The target is the RNase adapter protein RapZ from Klosneuvirinae.

Target sequence: MDNNYILNIERELTILTWGKSSRKFKPNESQKNFSVGMISILDYGLNLKKINGKNHELQNLIMSDKSFIQTIKSIVLEIEKNNYNTISICCDQGRHRSVAVAEIIKKIYYPQTNIKHLDL

Starting antibody Fv, numbered sequentially along each chain: VH: EVQLQQSGVELVRAGSSVKMSCKASGYSFTYAEMNWVKQRPGQGLEWIGYNWPYIGLIAYNEKFKGKTTLTVDKSSSTAYMQLRSLTSEDSAVYFCARHDVFLLRDDFIYWGQGTTLTVSS VL: DIQMTQIPSSLSASLGDRVSISCRASQDIRKFVNWYQQKPDGTIKLLIYFASSLASGVPSRFSGSGSGTDYSLTISNLEQEDIATYFCQQDYNNRSTFGGGTKLEIK

In silico complex, binder last:
Amino acid sequence: MDNNYILNIERELTILTWGKSSRKFKPNESQKNFSVGMISILDYGLNLKKINGKNHELQNLIMSDKSFIQTIKSIVLEIEKNNYNTISICCDQGRHRSVAVAEIIKKIYYPQTNIKHLDL
Amino acid sequence: EVQLQQSGVELVRAGSSVKMSCKASGYSFTYAEMNWVKQRPGQGLEWIGYNWPYIGLIAYNEKFKGKTTLTVDKSSSTAYMQLRSLTSEDSAVYFCARHDVFLLRDDFIYWGQGTTLTVSS
Amino acid sequence: DIQMTQIPSSLSASLGDRVSISCRASQDIRKFVNWYQQKPDGTIKLLIYFASSLASGVPSRFSGSGSGTDYSLTISNLEQEDIATYFCQQDYNNRSTFGGGTKLEIK
């Protein structure tokens, strides 16, 4: 229990989302980059051409996906461990997975977050 | 601390229905999955289904879809399970189990004490 | 549904022994396996989550391992309080299933 981090819900976090297809490197101001492109959303049955990661149905499917939830929790724990205030999250195109994960982190853990979707 | 208080022992006649409850305290009720599990005497655990109010998802084990209805009352932080058309096969202990999906703590699954259901002819 | 085959169904061991319980899933479940202890009075608690992570307040003589389809629970240095029935559970998808259970007795 002594190693469990207390969540700072008042943290003023900045999240930058980006796509590996659009750029080679994380944004310079990001203290730490997290990739979420390894988890597939193709089996969700959504028309991905018509939506992006701000779509609530996609976010709900991601929240019900155990692999994504484990990854999101890991990101939040690392933010608390290292006291990050600016992070980045990427996926392949920077339009769906990274965007949805950033929106979920704000909604659930850090409501004071400022999100910049760089490749949306 | 999360605590689950289940409703008391039920003795009911075959053919009737029963509705049992599981009241949660501690964390936000809507953010957790409330699972229901059946255990017949001397037998293993059988997952019935869950209700997750935050995203409005209810999932059932196919075996129980025609037998059970899962509901919640958010204002009282209480989950309910109704069993219909009771037979002796429904005599069991029924557990609720809360899975706090978003909590960062190690021990994010909690079990109620169980409700014993006895179905008489 | 994903089937969980748990062996053995019962186990007799001596105080201080090391025992292992196995669960095999019918498909890859990516370490989404929990282990539970049910005491003789019927109470149930979480021991292990995500195949190998120890739940809060659980003694370190309990450990979990595995990947893919094959998972195990190991209890080292058995104590009297470990008399219980043990269950594995997959929670990989929204249709969870349990193993058949392993009743542990001290001889």
């Amino acid at each position: 229990m002594d190693n469990n981090y207390i969540l700072n819900i008042e943290r003023e976090l900045t999240i930058l989302t980006w796509g590996k297809s659009s750029r080679k490197f994380k944004p310079n101001e990001s203290q730490k980059n997290f990739s979420v492109g390894m988890i597939s959303i193709l089996d969700y049955g959504l028309n991905l051409k018509k939506i992006n990661g701000k779509n609530h149905e996609l976010q709900n499917l991601i929240m019900s996906d155990k692999s994504f939830i484990q990854t999101i929790k890991s990101i939040v724990l690392e933010i608390e461990k290292n006291n990050y205030n600016t992070i980045s999250i990427c996926c392949d195109q920077g339009r769906h997975r990274s965007v949805a994960v950033a929106e979920i982190i704000k909604k659930i853990y850090y409501p004071q977050t400022n999100i910049k979707h760089l490749d949306l | 601390e999360v605590q689950l208080q289940q409703s008391g022992v039920e003795l009911v006649r075959a053919g009737s229905s029963v509705k049992m409850s599981c009241k949660a305290s501690g964390y936000s009720f809507t953010y957790a999955e409330m699972n229901w599990v059946k255990q017949r005497p001397g037998q293993g655990l059988e997952w019935i289904g869950y209700n997750w109010p935050y995203i409005g998802l209810i999932a059932y084990n196919e075996k129980f879809k025609g037998k059970t209805t899962l509901t919640v009352d958010k204002s009282s932080s209480t989950a309910y399970m109704q069993l219909r058309s009771l037979t002796s096969e429904d005599s069991a202990v029924y557990f609720c189990a809360r899975h706090d999906v978003f909590l960062l703590r190690d021990d994010f699954i909690y079990w109620g004490q169980g409700t014993t259901l006895t179905v008489s002819s | 549904d994903i089937q969980m085959t748990q062996i053995p169904s019962s186990l007799s061991a001596s105080l201080g022994d090391r025992v292992s319980i196995s669960c095999r899933a019918s498909q890859d479940i990516r370490k989404f396996v929990n282990w539970y202890q049910q005491k003789p009075d019927g109470t149930i608690k979480l021991l292990i989550y995500f195949a190998s992570s120890l739940a809060s307040g659980v003694p370190s003589r309990f450990s979990g391992s595995g990947s893919g389809t094959d998972y195990s629970l190991t209890i080292s240095n058995l104590e009297q309080e470990d008399i219980a029935t043990y269950f594995c559970q997959q929670d990989y998808n929204n249709r969870s299933t349990f193993g058949g259970g392993t009743k542990l007795e001290i001889k």

All structures and binding effects described here are predicted by computation, not measured.

The first candidate changes heavy-chain Phe102 to Leu and Asp107 to Glu, and is predicted to impair binding severely. In CDR-H3, Phe102 lies against target Met63, Ile69 and Ile108. Leucine keeps the backbone hydrogen bond to target Tyr109 but reaches only Ile108 of those three, while Glu107 merely grazes target Gln70 and Lys73. Lost hydrophobic coverage is the likelier cause.

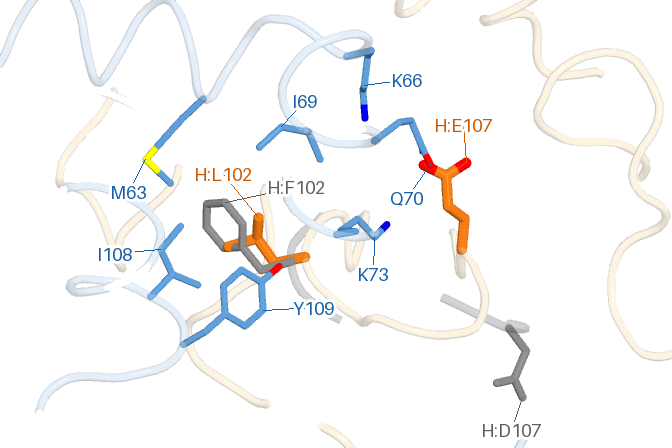
Heavy-chain Phe102 to Leu and Asp107 to Glu near target Met63, Ile69, Lys73 and Ile108, with old side chains gray, new ones orange and target residues blue. Dashes in these pictures mark polar contacts in a single prediction; the text counts only contacts that most of the models share.

With heavy-chain Asp107 to Asn and light-chain Phe50 to Gln, the modelled interface deteriorates sharply. Phe50 of CDR-L2 had rested on target Gln70, whereas Asp107 had no lasting contact. The candidate cannot be placed reliably on the target, so a need for the ring is only an inference.

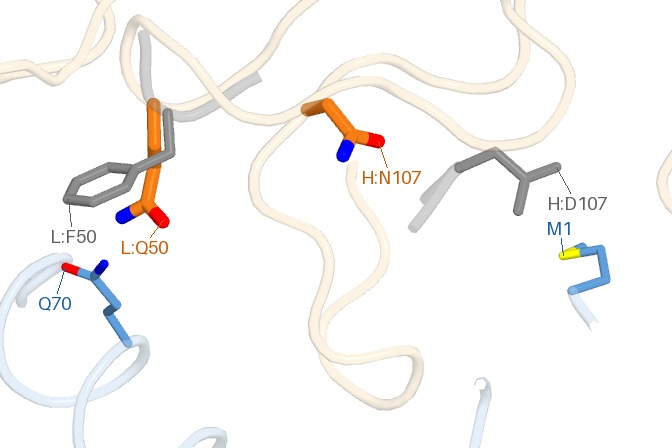
Light-chain Phe50 to Gln and heavy-chain Asp107 to Asn, overlaid on the earlier pose near target Met1 and Gln70.

Combining heavy-chain Leu104 to Gln with light-chain Tyr92 to Asp greatly impairs predicted binding. Leu104 had nestled among target Leu7, Lys73, Val76, Leu77 and Tyr109, while Tyr92 only brushed target Lys66. No dependable complex emerges, but a polar amide plausibly suits the leucine's greasy site poorly.

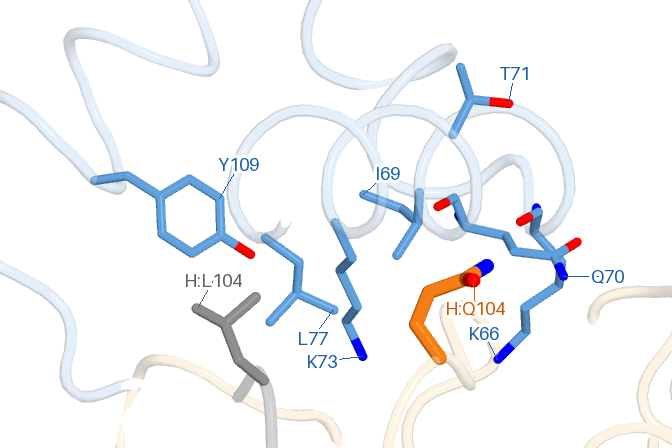
Heavy-chain Leu104 to Gln, overlaid on the earlier pose near target Lys73, Leu77 and Tyr109.

Heavy-chain Asp100 to Trp and light-chain Tyr92 to Glu make the modelled interface deteriorate badly. Neither original residue engaged the target much, and the new arrangement is uncertain, so contacts do not explain the loss.

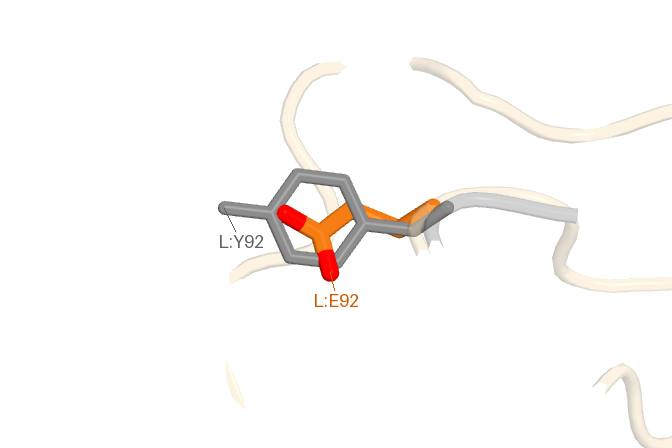
Light-chain Tyr92 to Glu, overlaid on the earlier pose, with no target residue close enough to draw.

The next candidate, heavy-chain Tyr54 to Ile and Asp106 to Pro, is predicted to impair binding heavily. Tyr54 of CDR-H2 had spanned target Met63 and Ile108, and Asp106 had no stable partner there. Proline restricts the backbone and might distort CDR-H3, though there is no trustworthy model to confirm this.

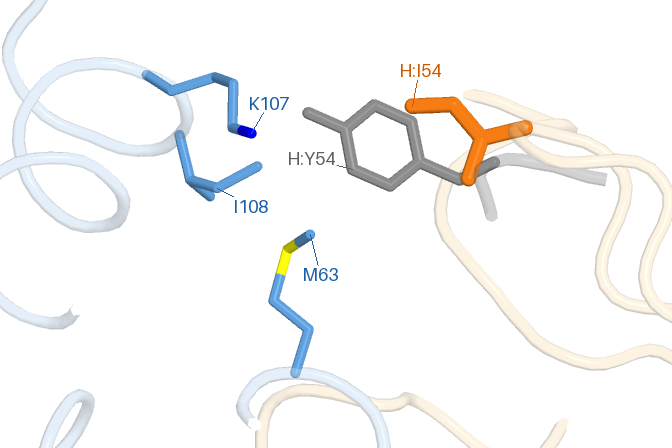
Heavy-chain Tyr54 to Ile, overlaid on the earlier pose near target Met63 and Ile108.

When heavy-chain Phe102 to Gln accompanies light-chain Phe50 to His, the modelled interface deteriorates steeply. Two contacting phenyl rings give way to more polar groups, and no clear binding mode remains. Glutamine is probably a poor partner for target Met63, Ile69 and Ile108, but either replacement could be responsible.

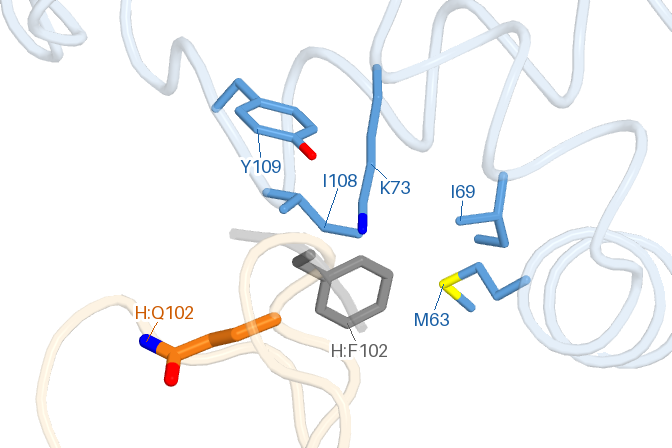
Heavy-chain Phe102 to Gln beside target Met63, Ile69 and Ile108.

Heavy-chain Trp52 to Tyr together with Leu104 to Gln is predicted to impair binding greatly. Trp52 had covered target Met63 and Ser64, and tyrosine offers less surface. The new contacts are unresolved, although a second loss involving Gln104 supports a preference for hydrocarbon there.

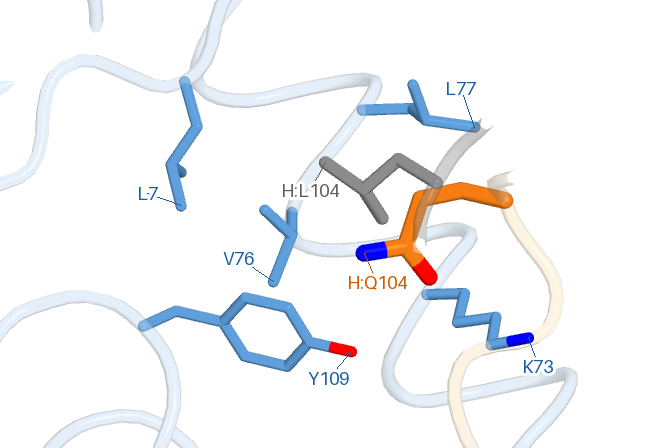
Heavy-chain Leu104 to Gln, overlaid on the earlier pose near target Leu7, Val76, Leu77 and Tyr109.

After light-chain Phe32 to Asn and Ser56 to Phe, the modelled interface deteriorates severely. Phe32 of CDR-L1 lay across target Lys66 and Ser67, but the smaller asparagine meets only Lys66. Position 56 loses a faint touch on target Met1. Heavy-chain Phe102 gains packing against target Tyr109, apparently too little to compensate.

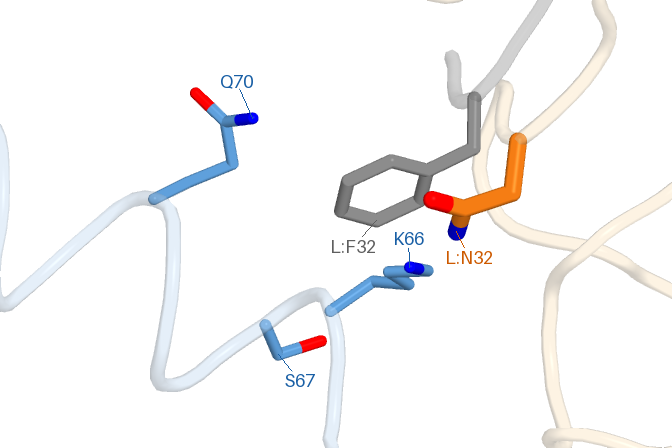
Light-chain Phe32 to Asn beside target Lys66, Ser67 and Gln70.

Pairing heavy-chain Ile55 to Phe with light-chain Tyr92 to Trp strongly impairs predicted binding. Both larger residues gain contact: Phe55 reaches target Met63 as well as Asn60, and Trp92 settles against target Lys66. However, heavy-chain Trp52 loses Met63 and Tyr54 loses target Ile108, suggesting that the added bulk displaces useful neighbours.

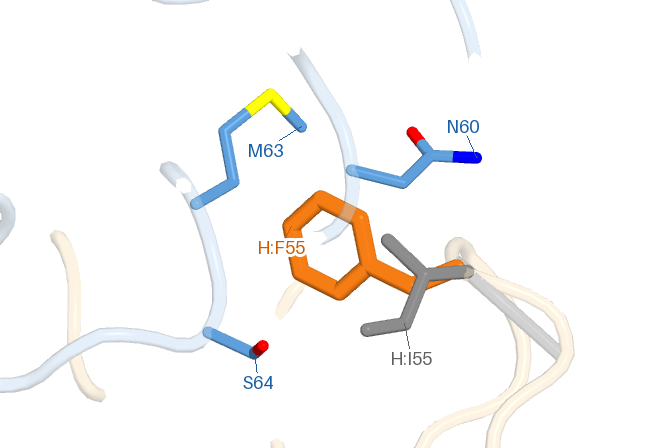
Heavy-chain Ile55 to Phe beside target Asn60, Met63 and Ser64.

Heavy-chain Leu57 to Lys and Arg105 to Val are predicted to improve binding, and this candidate succeeds the starting antibody as the working design. Arg105 only skimmed target Asn4, whereas valine packs against target Ile6, and heavy-chain Leu103 now meets target Asn3. Lys57 adds a glancing contact with target Ser64. A compact nonpolar residue may fit the target's N-terminal loop better, although the two effects cannot be separated.

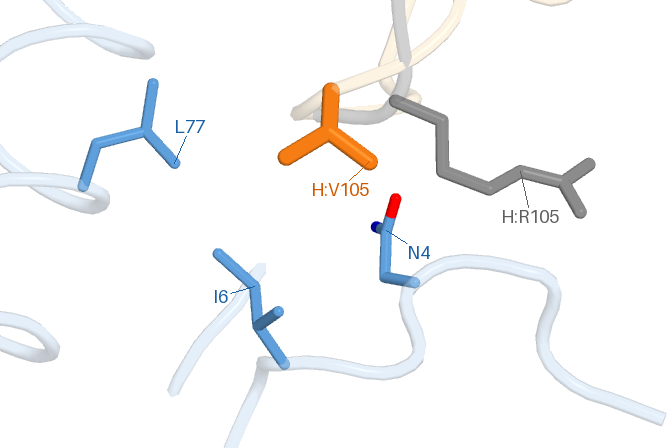
Heavy-chain Arg105 to Val beside target Asn4, Ile6 and Leu77.

With heavy-chain Tyr31 to Arg and Leu103 to Ile, the modelled interface improves, and both enter the working design. Arg31 of CDR-H1 just reaches target Ile108, where tyrosine had no steady contact. Ile103 retains the backbone hydrogen bond to target Lys73 but gives up Asn3. These small shifts leave the gain unexplained.

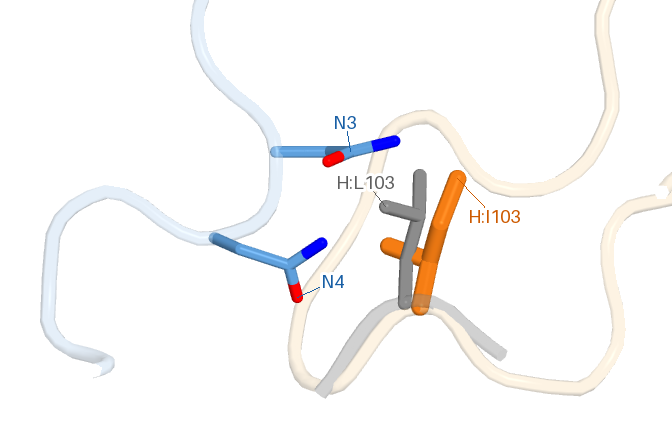
Heavy-chain Leu103 to Ile beside target Asn3 and Asn4.

Heavy-chain Tyr54 to Leu plus light-chain Tyr92 to Leu improves predicted binding, and both are carried forward. Leu54 keeps target Met63 and cedes Ile108 to heavy-chain Arg31, while Leu92 remains marginal at target Lys66. Heavy-chain Phe102 adds packing against target Tyr109, and light-chain Arg30 forms a hydrogen bond to target Ser67. Smaller side chains may let their neighbours settle closer. The ring at 54 is evidently dispensable here, so the earlier loss with isoleucine may reflect its branching or the accompanying proline.

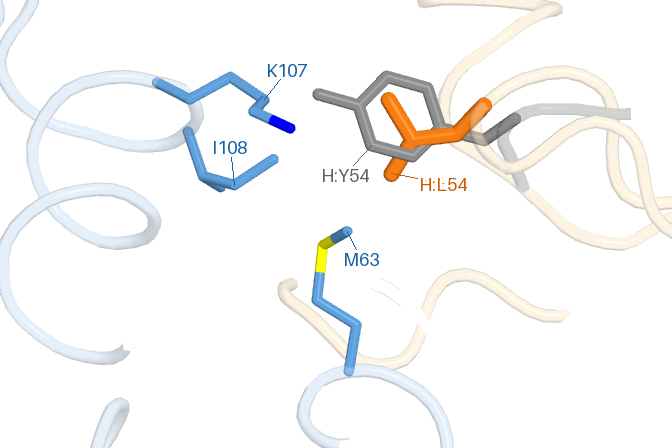
Heavy-chain Tyr54 to Leu beside target Met63, Lys107 and Ile108.

On changing light-chain Arg30 to Lys and Asp91 to Pro, the modelled interface deteriorates sharply. Lys30 preserves the charge but loses the bond to target Ser67, and proline removes the salt bridge that Asp91 makes with target Lys66. A hydrogen bond to the backbone of target Ser64 also passes from light-chain Asn94 to Asn93. The two lost polar links offer a plausible explanation.

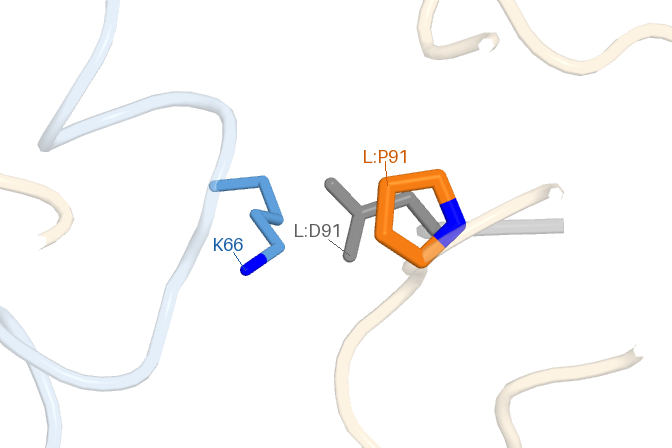
Light-chain Asp91 to Pro beside target Lys66.

A candidate bearing heavy-chain Ile55 to Ser and Phe102 to Met is predicted to impair binding severely. Its placement is unreliable, but serine offers less surface to target Asn60, and flexible methionine may not reproduce a flat ring's broad packing.

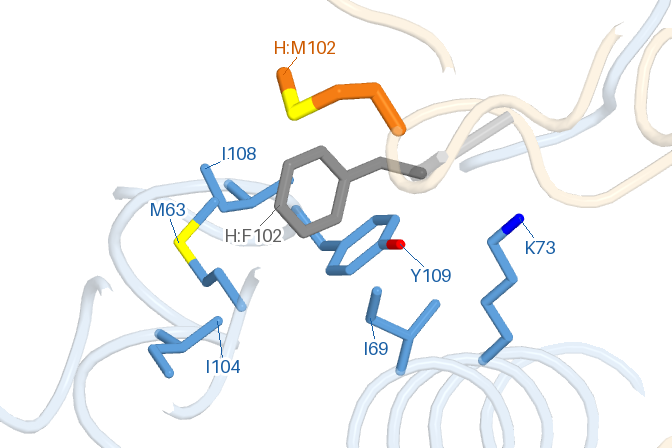
Heavy-chain Phe102 to Met beside target Met63, Ile69, Ile108 and Tyr109.

With heavy-chain Phe102 to Lys and light-chain Arg30 to Asn, the modelled interface deteriorates greatly. Lys102 abandons target Met63 and Ile69 while gaining Leu7, and Asn30 loses the bond to target Ser67. The antibody shifts, rearranging its CDR-H2 contacts and breaking the backbone hydrogen bond from heavy-chain Val101 to target Lys73. A charge on the hydrophobic patch may drive this movement.

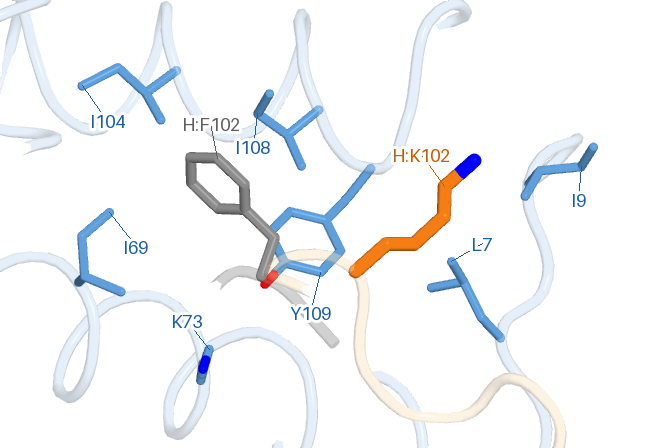
Heavy-chain Phe102 to Lys beside target Leu7, Ile69, Ile108 and Tyr109.

The best design carries heavy-chain Arg31, Leu54, Lys57, Ile103 and Val105 with light-chain Leu92. Its interface is modelled with confidence, and it is predicted to bind far better than the starting antibody.

Final sequence: VH: EVQLQQSGVELVRAGSSVKMSCKASGYSFTRAEMNWVKQRPGQGLEWIGYNWPLIGKIAYNEKFKGKTTLTVDKSSSTAYMQLRSLTSEDSAVYFCARHDVFILVDDFIYWGQGTTLTVSS VL: DIQMTQIPSSLSASLGDRVSISCRASQDIRKFVNWYQQKPDGTIKLLIYFASSLASGVPSRFSGSGSGTDYSLTISNLEQEDIATYFCQQDLNNRSTFGGGTKLEIK

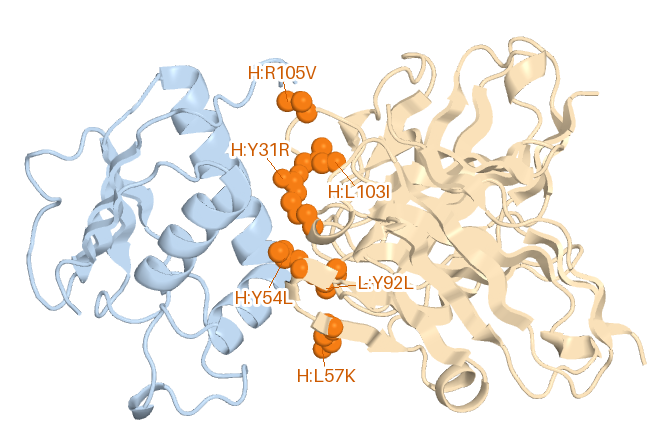
The final complex, with the target pale blue, the antibody pale orange and side chains that differ from the start as orange spheres.

Although paired replacements leave individual roles inferred, the predictions favor a hydrophobic CDR-H3 against the target's helices. Heavy-chain Phe102 covers target Met63, Ile69, Ile108 and Tyr109, Leu104 meets target Lys73, Leu77 and Tyr109, and Val101 and Ile103 make backbone hydrogen bonds to target Lys73. Around this core, the heavy chain does best with Trp52, aliphatic residues at 54, 55 and 105, and a long Arg31 reaching target Ile108.

In the light chain, the predictions favor phenyl rings at 32 and 50, Arg30 bonding to target Ser67, and acidic Asp91 opposite target Lys66. They disfavor polar replacements in the hydrophobic core, loss of the ring at heavy-chain 102, extra bulk crowding target Met63, and proline at heavy-chain 106 or light-chain 91.